# Nanobody edits against a DUF559 domain-containing protein

The target was a DUF559 domain-containing protein from Gammaproteobacteria.

Target sequence: MENSKQLRKQMTPEEFRLWYLLRGRRFFGYKFRRQMPIGPYVADFACFKAKLIIELDGGQHQSKEKYDSRRTEFLHTNGWEVVRFWNNEFTSQEEEVLTVILQKLQSLMPSP

Starting nanobody, numbered sequentially along the chain: EVQLVESGGGVVQPGRSLRLSCAASGFTISSYAMHWVRQAPGKGLEWIGNIGSRGVASYNPSLKSLVTISRDDSTNTLYLQMNSLRAEDTAIYYCARNKDPYEYYYIGTGGFAYWGKGTLVTVSS

Computed backbone of the complex, before any changes:
């Protein structure tokens, strides 16, 4: 894995936008972390208290680990809900994507 | 063999409610994200919502106040409750399943591996 400083500087525009909306409890008071370690894996955006992971899928990833069935099973077995959106879904339907994220948060953790 | 069979469609008057069922076989319904999708005459596919393995539902924001998705794990059945039906809700309604267990949610209609045959709902006075 590239060092974390390079990875942060190489965020896609969609990831940068989503983080801007989530950081600092900006999204309805929920606390999100970026690049959060969960066991042997790393989550793009995670709300630990709700156990919700949000990931954007924009195309080429050099590692298949993120899409490995073992990673998926580990996260679900440990109580994490993973929600993924295509980058173009987020770009063209931002309000709808954010509304789905809020629906998940409110169901998993009614109060931030 | 994975099979999804929708039922409960028919002709209903505006303002009425209708519950659709999707009987699943060949897999455990609670192990997957399950989706409802509809196609109105002359229109493209429209995602209605889903329910994840933890029983948490999410909805197309334009339909949230009109629909409820639930499932019964003991009968391996997915449900769509529709209220205050309007003529524009006339459509073929499909249930669909993601390809892999614990598959991620997508709010678009791409990426579903298994689809039912659909059930027609006609809202007409």
């Amino acid at each position: 894995m590239e060092n974390s400083k390079q990875l942060r500087k190489q965020m896609t525009p969609e990831e940068f936008r989503l983080w801007y909306l989530l950081r600092g409890r900006r999204f309805f008071g929920y606390k999100f972390r970026r690049q959060m370690p969960i066991g042997p894996y790393v989550a793009d955006f995670a709300c630990f208290k709700a156990k919700l992971i949000i990931e954007l899928d924009g195309g080429q990833h050099q590692s298949k680990e993120k899409y490995d069935s073992r990673r998926t099973e580990f996260l679900h077995t440990n109580g994490w809900e993973v929600v993924r959106f295509w980058n173009n879904e987020f770009t063209s339907q931002e309000e709808e994507v954010l509304t789905v994220i809020l629906q998940k948060l409110q169901s998993l953790m009614p109060s931030p | 063999e994975v099979q999804l069979v929708e039922s409960g469609g028919g002709v209903v008057q505006p303002g009425r409610s209708l519950r659709l069922s999707c009987a699943a076989s060949g897999f455990t319904i609670s192990s997957y994200a399950m989706h409802w999708v509809r196609q109105a005459p002359g229109k493209g596919l429209e995602w209605i919502g889903n329910i994840g393995s933890r029983g948490v539902a999410s909805y197309n924001p334009s339909l949230k106040s009109l629909v409820t998705i639930s499932r019964d794990d003991s009968t391996n059945t997915l449900y769509l409750q529709m209220n205050s039906l309007r003529a524009e809700d006339t459509a073929i309604y499909y249930c669909a399943r993601n390809k892999d267990p614990y598959e991620y949610y997508y709010i678009g209609t791409g990426g579903f591996a298994y689809w039912g045959k659909g059930t027609l709902v006609t809202v007409s006075s």

All structures and effects on binding described here were predicted by computation, and none was measured.

## Variant 1: Glu103→Val

Computationally, the binder carrying Glu103→Val in CDR3 bound comparably to the starting design. The starting design could not be placed reliably on the target, so there were no old contacts to compare. Val103 lay against the target's Thr72 and Arg84, but exchanging a charge for a small hydrophobic group brought no advantage here, and the edit was not kept.

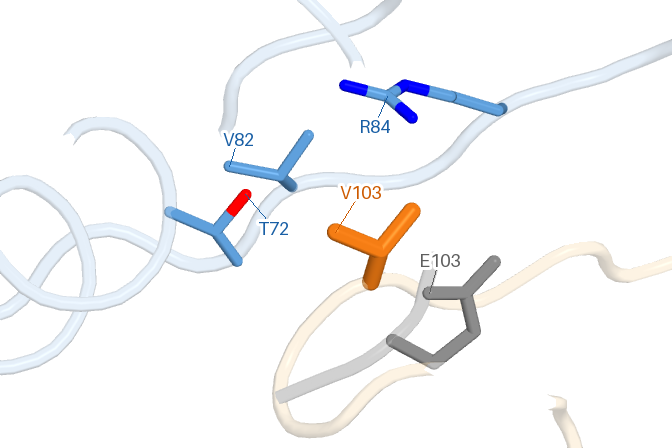
Glu103→Val near target Thr72, Val82 and Arg84, with the old side chain in gray, the new one in orange and target residues in blue. Here and below, any dashes link polar atoms that lie close in one sampled model; the text goes by what most predictions agree on, which may be fewer bonds.

## Variant 2: Ile107→Tyr

The Ile107→Tyr variant probably bound the target about as well as the starting design. This CDR3 tyrosine touched the target's Glu89 and Gln93 and formed a hydrogen bond with the latter. Isoleucine's side chain cannot make such a bond, yet having it did not lift the design, and Ile107 stayed.

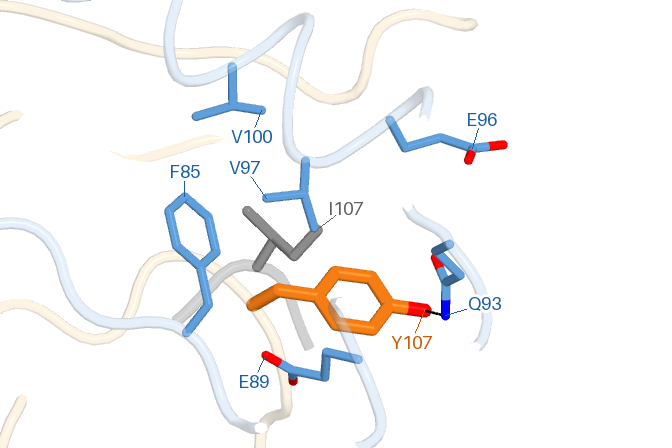
Ile107→Tyr with target Phe85, Glu89, Gln93, Glu96, Val97 and Val100.

## Variant 3: Gly52→Arg and Tyr106→Leu

With Gly52→Arg in CDR2 and Tyr106→Leu in CDR3, the modelled complex seemed more loosely bound than the starting one. One edit added a long, charged side chain and the other replaced an aromatic ring with an aliphatic group. Neither design had a dependable binding geometry, so the loss could not be traced to a contact or to either edit alone. Both were dropped.

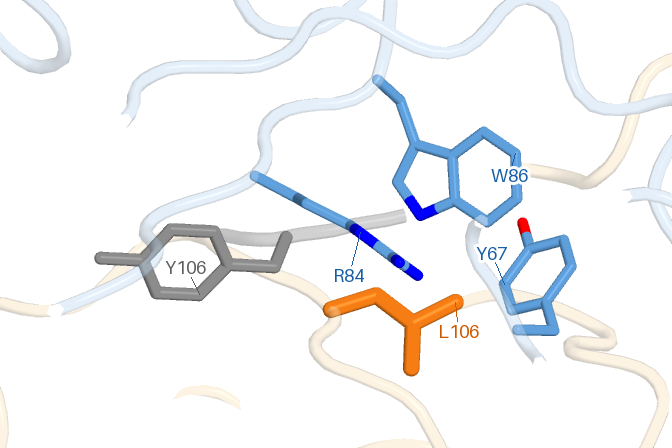
Tyr106→Leu near target Tyr67, Arg84 and Trp86, with the old binder laid onto the new pose.

## Variant 4: Ile107→Phe

For Ile107→Phe, the predicted outcome was no change in affinity. The binder's position on the target remained uncertain, leaving no contacts to interpret. Like tyrosine before it, this aromatic ring offered nothing over isoleucine and was set aside.

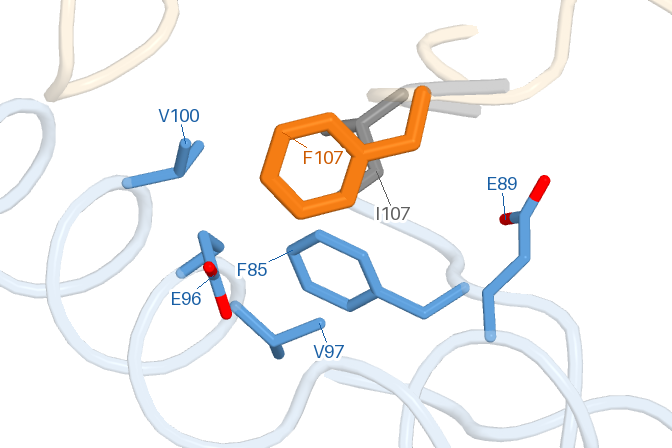
Ile107→Phe with target Phe85, Glu89, Glu96, Val97 and Val100.

## Variant 5: Val56→Tyr

In the calculations, the binder carrying Val56→Tyr bound much as the starting design did. The larger CDR2 side chain did not settle the nanobody into a well-defined site, so its contacts could not be judged. The starting sequence remained the best design so far.

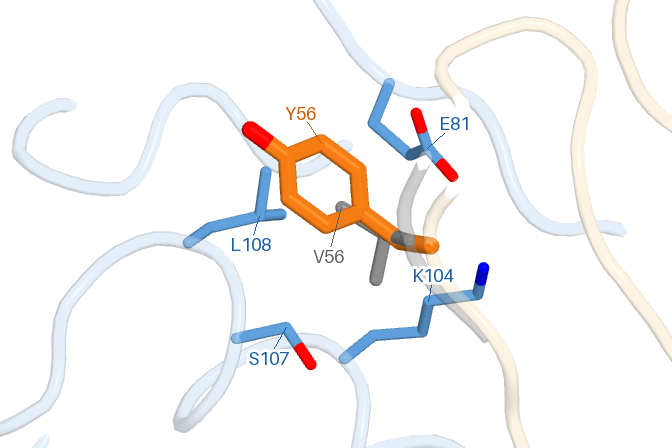
Val56→Tyr with target Glu81, Lys104, Ser107 and Leu108.

## Variant 6: Tyr59→Ser

The Tyr59→Ser variant was expected to bind the target about equally well. Ser59, in CDR2, made a hydrogen bond through its backbone to the target's Gln103. Such a bond requires no particular side chain, which may be why losing the ring cost nothing evident. The edit was not carried forward.

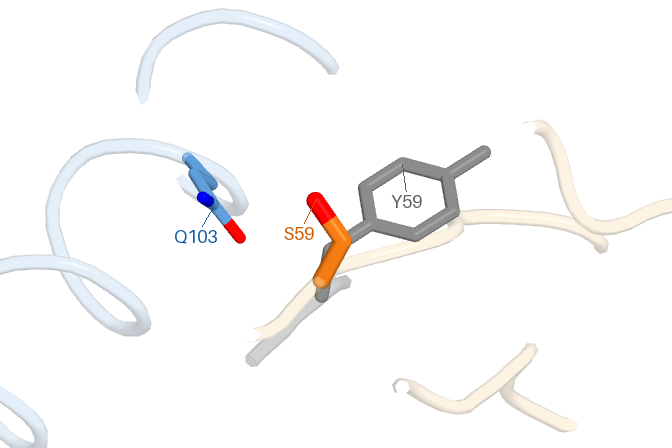
Tyr59→Ser beside target Gln103.

## Variant 7: Val56→Thr

With Val56→Thr, the predicted complex seemed just as tightly bound as the starting one. Threonine has nearly the shape of valine but carries a hydroxyl. Here it hydrogen-bonded to the target's Glu81 and Lys104, reached Lys104 through its backbone too, and rested against target Ser107 and Leu108. These plausible polar contacts gave no net benefit, and Val56 was retained.

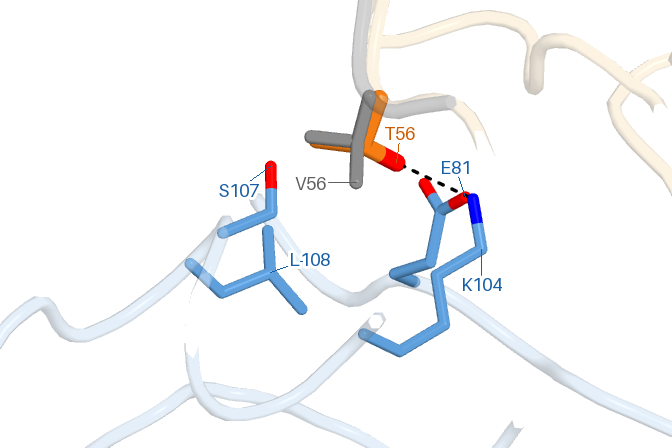
Val56→Thr with target Glu81, Lys104, Ser107 and Leu108.

## Variant 8: Tyr106→Glu

The predicted result of Tyr106→Glu was a loss of affinity relative to the starting design. The edit put a negative charge into CDR3 in place of an aromatic ring. No trustworthy arrangement of the complex emerged before or after, so contacts did not explain the decline. The edit was discarded.

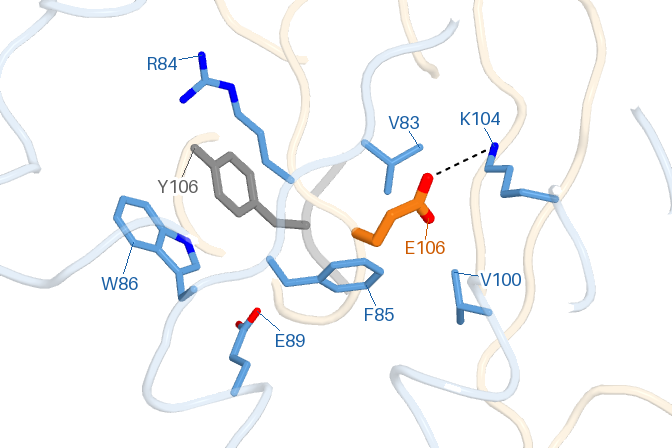
Tyr106→Glu with target Val83, Arg84, Phe85, Trp86 and Glu89.

## Variant 9: Glu103→Thr

Computationally, the binder carrying Glu103→Thr was on a par with the starting design. Thr103 leaned on the target's Thr72, as valine had. Neither small branched residue, polar or hydrophobic, made a difference in this background, and the starting sequence was still the best design so far.

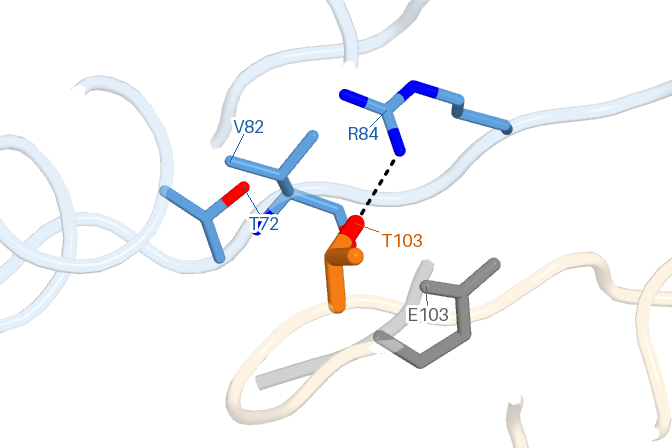
Glu103→Thr near target Thr72, Val82 and Arg84.

## Variant 10: Tyr106→Gly

The Tyr106→Gly variant was predicted to bind the target better, and it became the best design so far. Where the starting design had no clear placement, this one docked with a hydrogen bond between the backbones of binder Gly106 and target Arg84, a strand residue. Nearby, the binder's Tyr104 paired its backbone with target Val82 and Arg84, so that CDR3 ran along the target like an added strand.

Glycine has no side chain and can adopt backbone angles that are difficult for other residues. Either property may have let the loop approach the strand closely. That would fit the failure of glutamate here, and of leucine in its paired edit, to improve on tyrosine.

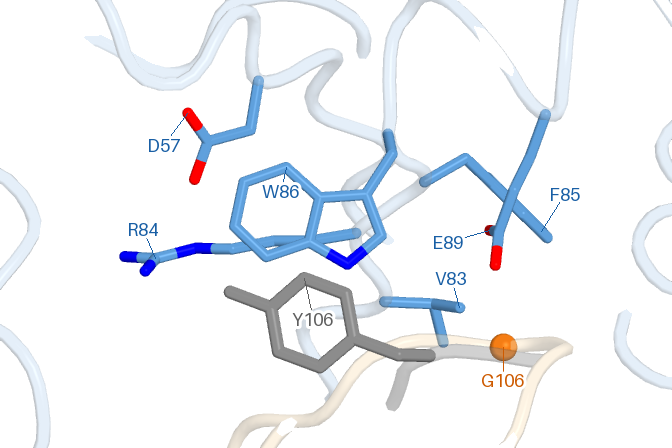
Tyr106→Gly with target Asp57, Val83, Arg84, Phe85, Trp86 and Glu89.

## Variant 11: Tyr104→Phe

With Tyr104→Phe added to the Gly106 design, the computed complex seemed more loosely bound. Besides its backbone pairing, Tyr104 in CDR3 had hydrogen-bonded to the target's Glu81 and Lys104 and packed against both of them and Val83. With phenylalanine, the binder no longer had a reliable placement. Only the hydroxyl had been removed, which suggested that a bulky ring beside these charged residues needed a polar tip. The edit was not kept.

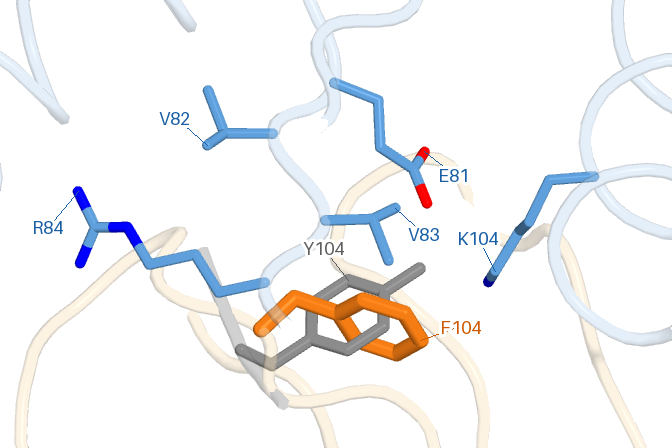
Tyr104→Phe with target Glu81, Val82, Val83, Arg84 and Lys104.

## Variant 12: Tyr105→Trp

For Tyr105→Trp, the prediction was a loss of affinity against the best design so far. Tyr105 in CDR3 had nestled against the target's Asp57, Arg84, Phe85 and Trp86, with a hydrogen bond to Asp57. Tryptophan left the docking uncertain. Its larger ring system may have fitted this space poorly, and it lacks tyrosine's hydroxyl. Tyr105 stayed.

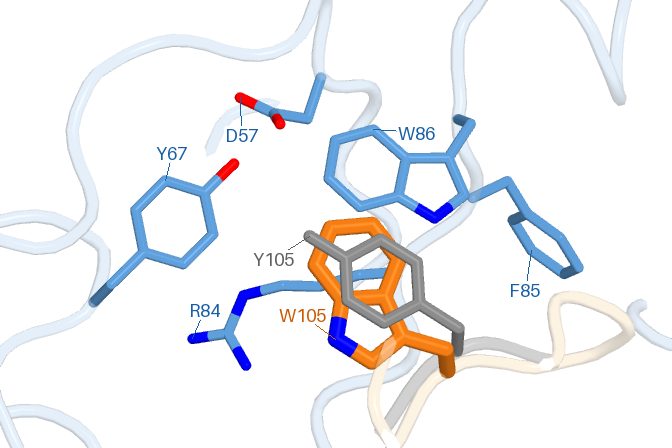
Tyr105→Trp with target Asp57, Tyr67, Arg84, Phe85 and Trp86.

## Variant 13: Tyr104→Thr and Ile107→Leu

Computationally, the binder carrying Tyr104→Thr and Ile107→Leu bound more favorably than the best design so far, and both edits were carried forward with Gly106. Thr104 gave up the tyrosine's side-chain contacts with target Glu81, Val83 and Lys104 but preserved the backbone pairing with Val82 and Arg84. Leu107 covered the same target patch as isoleucine, made of Phe85, Glu89, Gln93, Val97 and Val100, and also reached Glu96.

Elsewhere, binder Arg54 gained a hydrogen bond to the backbone of target His76, and binder Thr109 gained one to target Glu89. The binder's Tyr105 lost touch with target Phe85.

Threonine favors strand conformations and, unlike phenylalanine, puts no large nonpolar group beside the target's charges. Leucine may have matched its partly hydrophobic patch more closely. Both explanations were inferences, and because the edits came together, neither could take the credit alone.

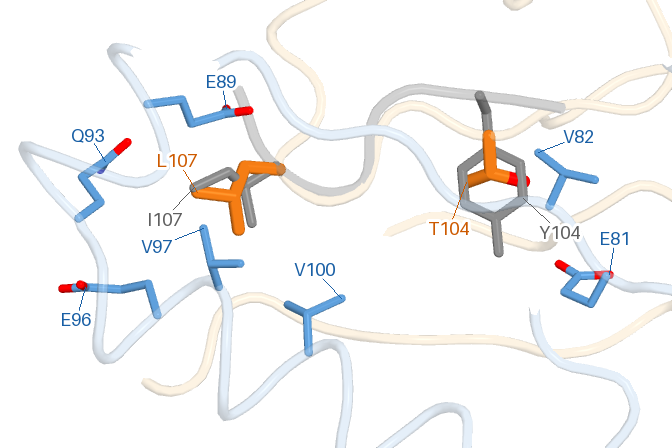
Tyr104→Thr and Ile107→Leu with target Glu81, Val82, Glu89, Gln93, Glu96, Val97 and Val100.

## Variant 14: Gly106→Thr

The Gly106→Thr variant was predicted to bind the target far worse than the best design so far. Gly106 had been bonded backbone to backbone with the target's Arg84, whereas with threonine no convincing binding mode remained. A side chain that branches so near the main chain plausibly crowded the strand or restricted the loop's shape. Glycine was retained.

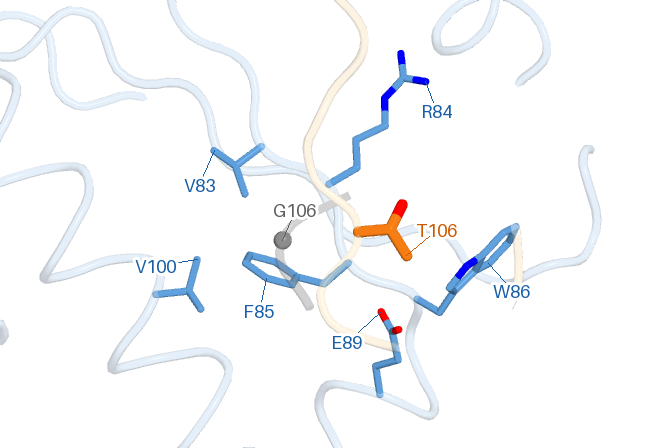
Gly106→Thr with target Val83, Arg84, Phe85, Trp86, Glu89 and Val100.

## Variant 15: Tyr102→Phe and Tyr105→Ser

With Tyr102→Phe and Tyr105→Ser, both in CDR3, the modelled complex seemed much more loosely bound. Tyr102 had lain on the target's helical residues Thr72, Glu73 and His76, and Tyr105 on target Arg84 and Trp86. After the edits, the binder could not be positioned with confidence. Removing the ring at 105 was the larger chemical change, but the missing hydroxyl at 102 could also have mattered. Neither edit was tested alone, and neither was kept.

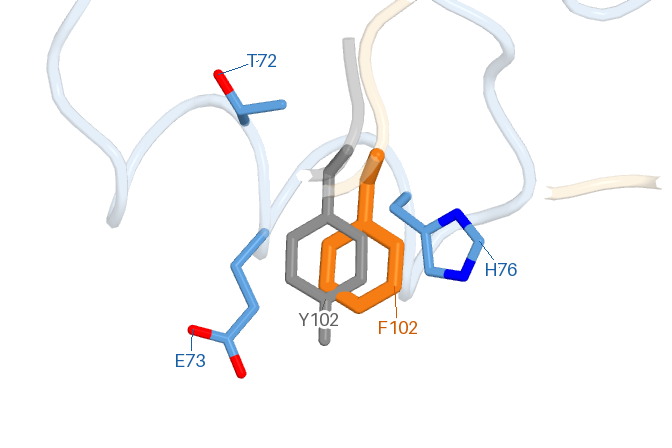
Tyr102→Phe beside target Thr72, Glu73 and His76.

## Variant 16: Glu103→Val

For Glu103→Val, now made alongside Thr104, Gly106 and Leu107, the predicted outcome was a large gain of affinity, making this the best design so far. Glu103 had packed against the target's Arg84 and formed a salt bridge with it. Valine lost the salt bridge, stayed in contact with Arg84 and added target Val82. The binder's Arg54 shifted its packing from target His76 to Glu81, and the backbone of binder Pro101 gained a hydrogen bond to target Thr72.

Valine suits an extended backbone and avoids the cost of stripping water from a charge, which may have outweighed the salt bridge. The same edit had made no difference in the starting design. Its value therefore appeared to depend on the neighboring edits having first seated CDR3 along the strand.

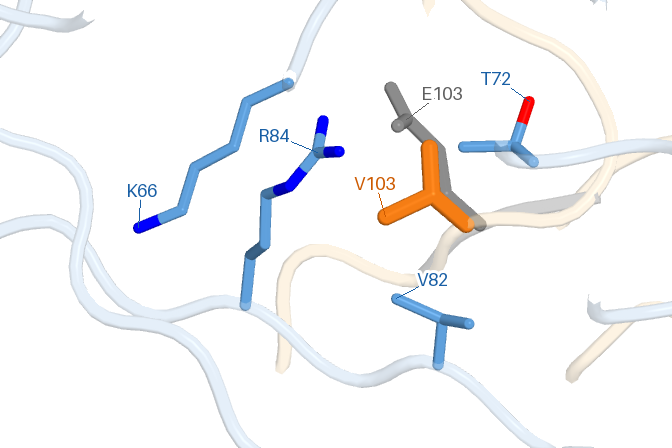
Glu103→Val with target Lys66, Thr72, Val82 and Arg84.

## Variant 17: Gly106→Tyr

In the calculations, the binder carrying Gly106→Tyr bound far less favorably than the best design so far. The restored tyrosine kept the backbone hydrogen bond with target Arg84 and even added packing against Val83, Phe85 and Val100. In CDR2, binder Arg54 regained its packing on target His76, but other contacts disappeared: the hydrogen bonds from binder Asn50 to target Lys104 and from binder Ser53 to target His76, and the packing of binder Ser58 on target Gln103.

Making room for the ring may have shifted the nanobody enough to loosen CDR2, so that richer local contacts came at the expense of the wider interface. The edit was rejected.

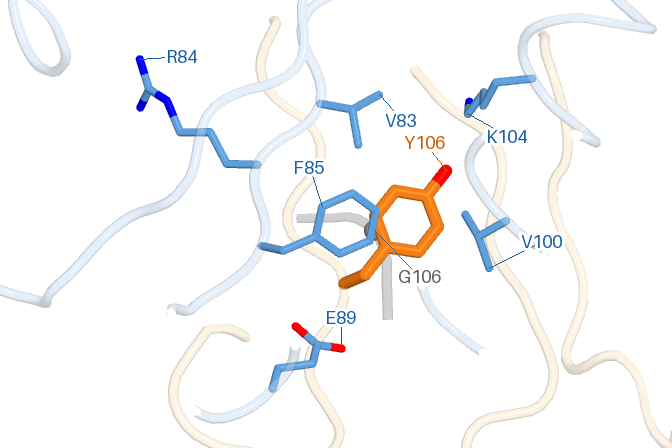
Gly106→Tyr with target Val83, Arg84, Phe85, Glu89, Val100 and Lys104.

## The design with Glu103→Val, Tyr104→Thr, Tyr106→Gly and Ile107→Leu

The best design overall was variant 16, whose edits all lay in CDR3. It was predicted to bind far better than the starting nanobody, and its interface was modelled with confidence.

Final sequence: EVQLVESGGGVVQPGRSLRLSCAASGFTISSYAMHWVRQAPGKGLEWIGNIGSRGVASYNPSLKSLVTISRDDSTNTLYLQMNSLRAEDTAIYYCARNKDPYVTYGLGTGGFAYWGKGTLVTVSS

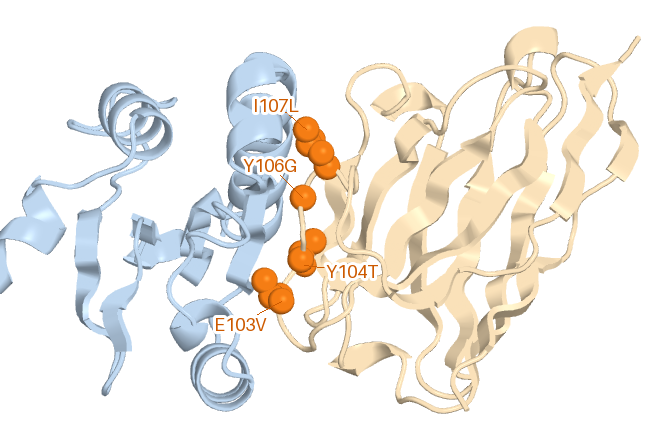
The whole final complex, with the target in pale blue, the binder in pale orange and the side chains that differ from the start as orange spheres.

## What this target wanted from a binder

The predictions favored a CDR3 that paired its backbone with the target strand at Val82 and Arg84, through binder positions 104 and 106. Glycine was clearly preferred at 106. With the loop seated, a small hydrophobic valine at 103 did much better than a salt-bridging glutamate. Thr104 and Leu107 were favored as a pair, the threonine lying on target Val83 in the final complex and the leucine covering the patch around target Phe85, Val97 and Val100. Tyrosine suited binder position 105, where it packed on target Arg84 and Trp86 and hydrogen-bonded to Asp57.

Around this core, binder Pro101 and Tyr102 met the helix bearing target Thr72 and His76, and binder Thr109 held target Glu89. CDR2 spanned the target from His76 and Glu81 to Gln103, Lys104 and Leu108. The binder's framework residues Trp47, Pro61 and Lys64 rested on the target helix between Glu96 and Gln103.

The predictions disfavored every side chain tried at binder position 106 relative to glycine, as well as phenylalanine at 104, tryptophan at 105, and the combination of Phe102 with Ser105. They generally favored compact residues that let the backbones meet, and extra local packing did not pay when it came with lost contacts elsewhere.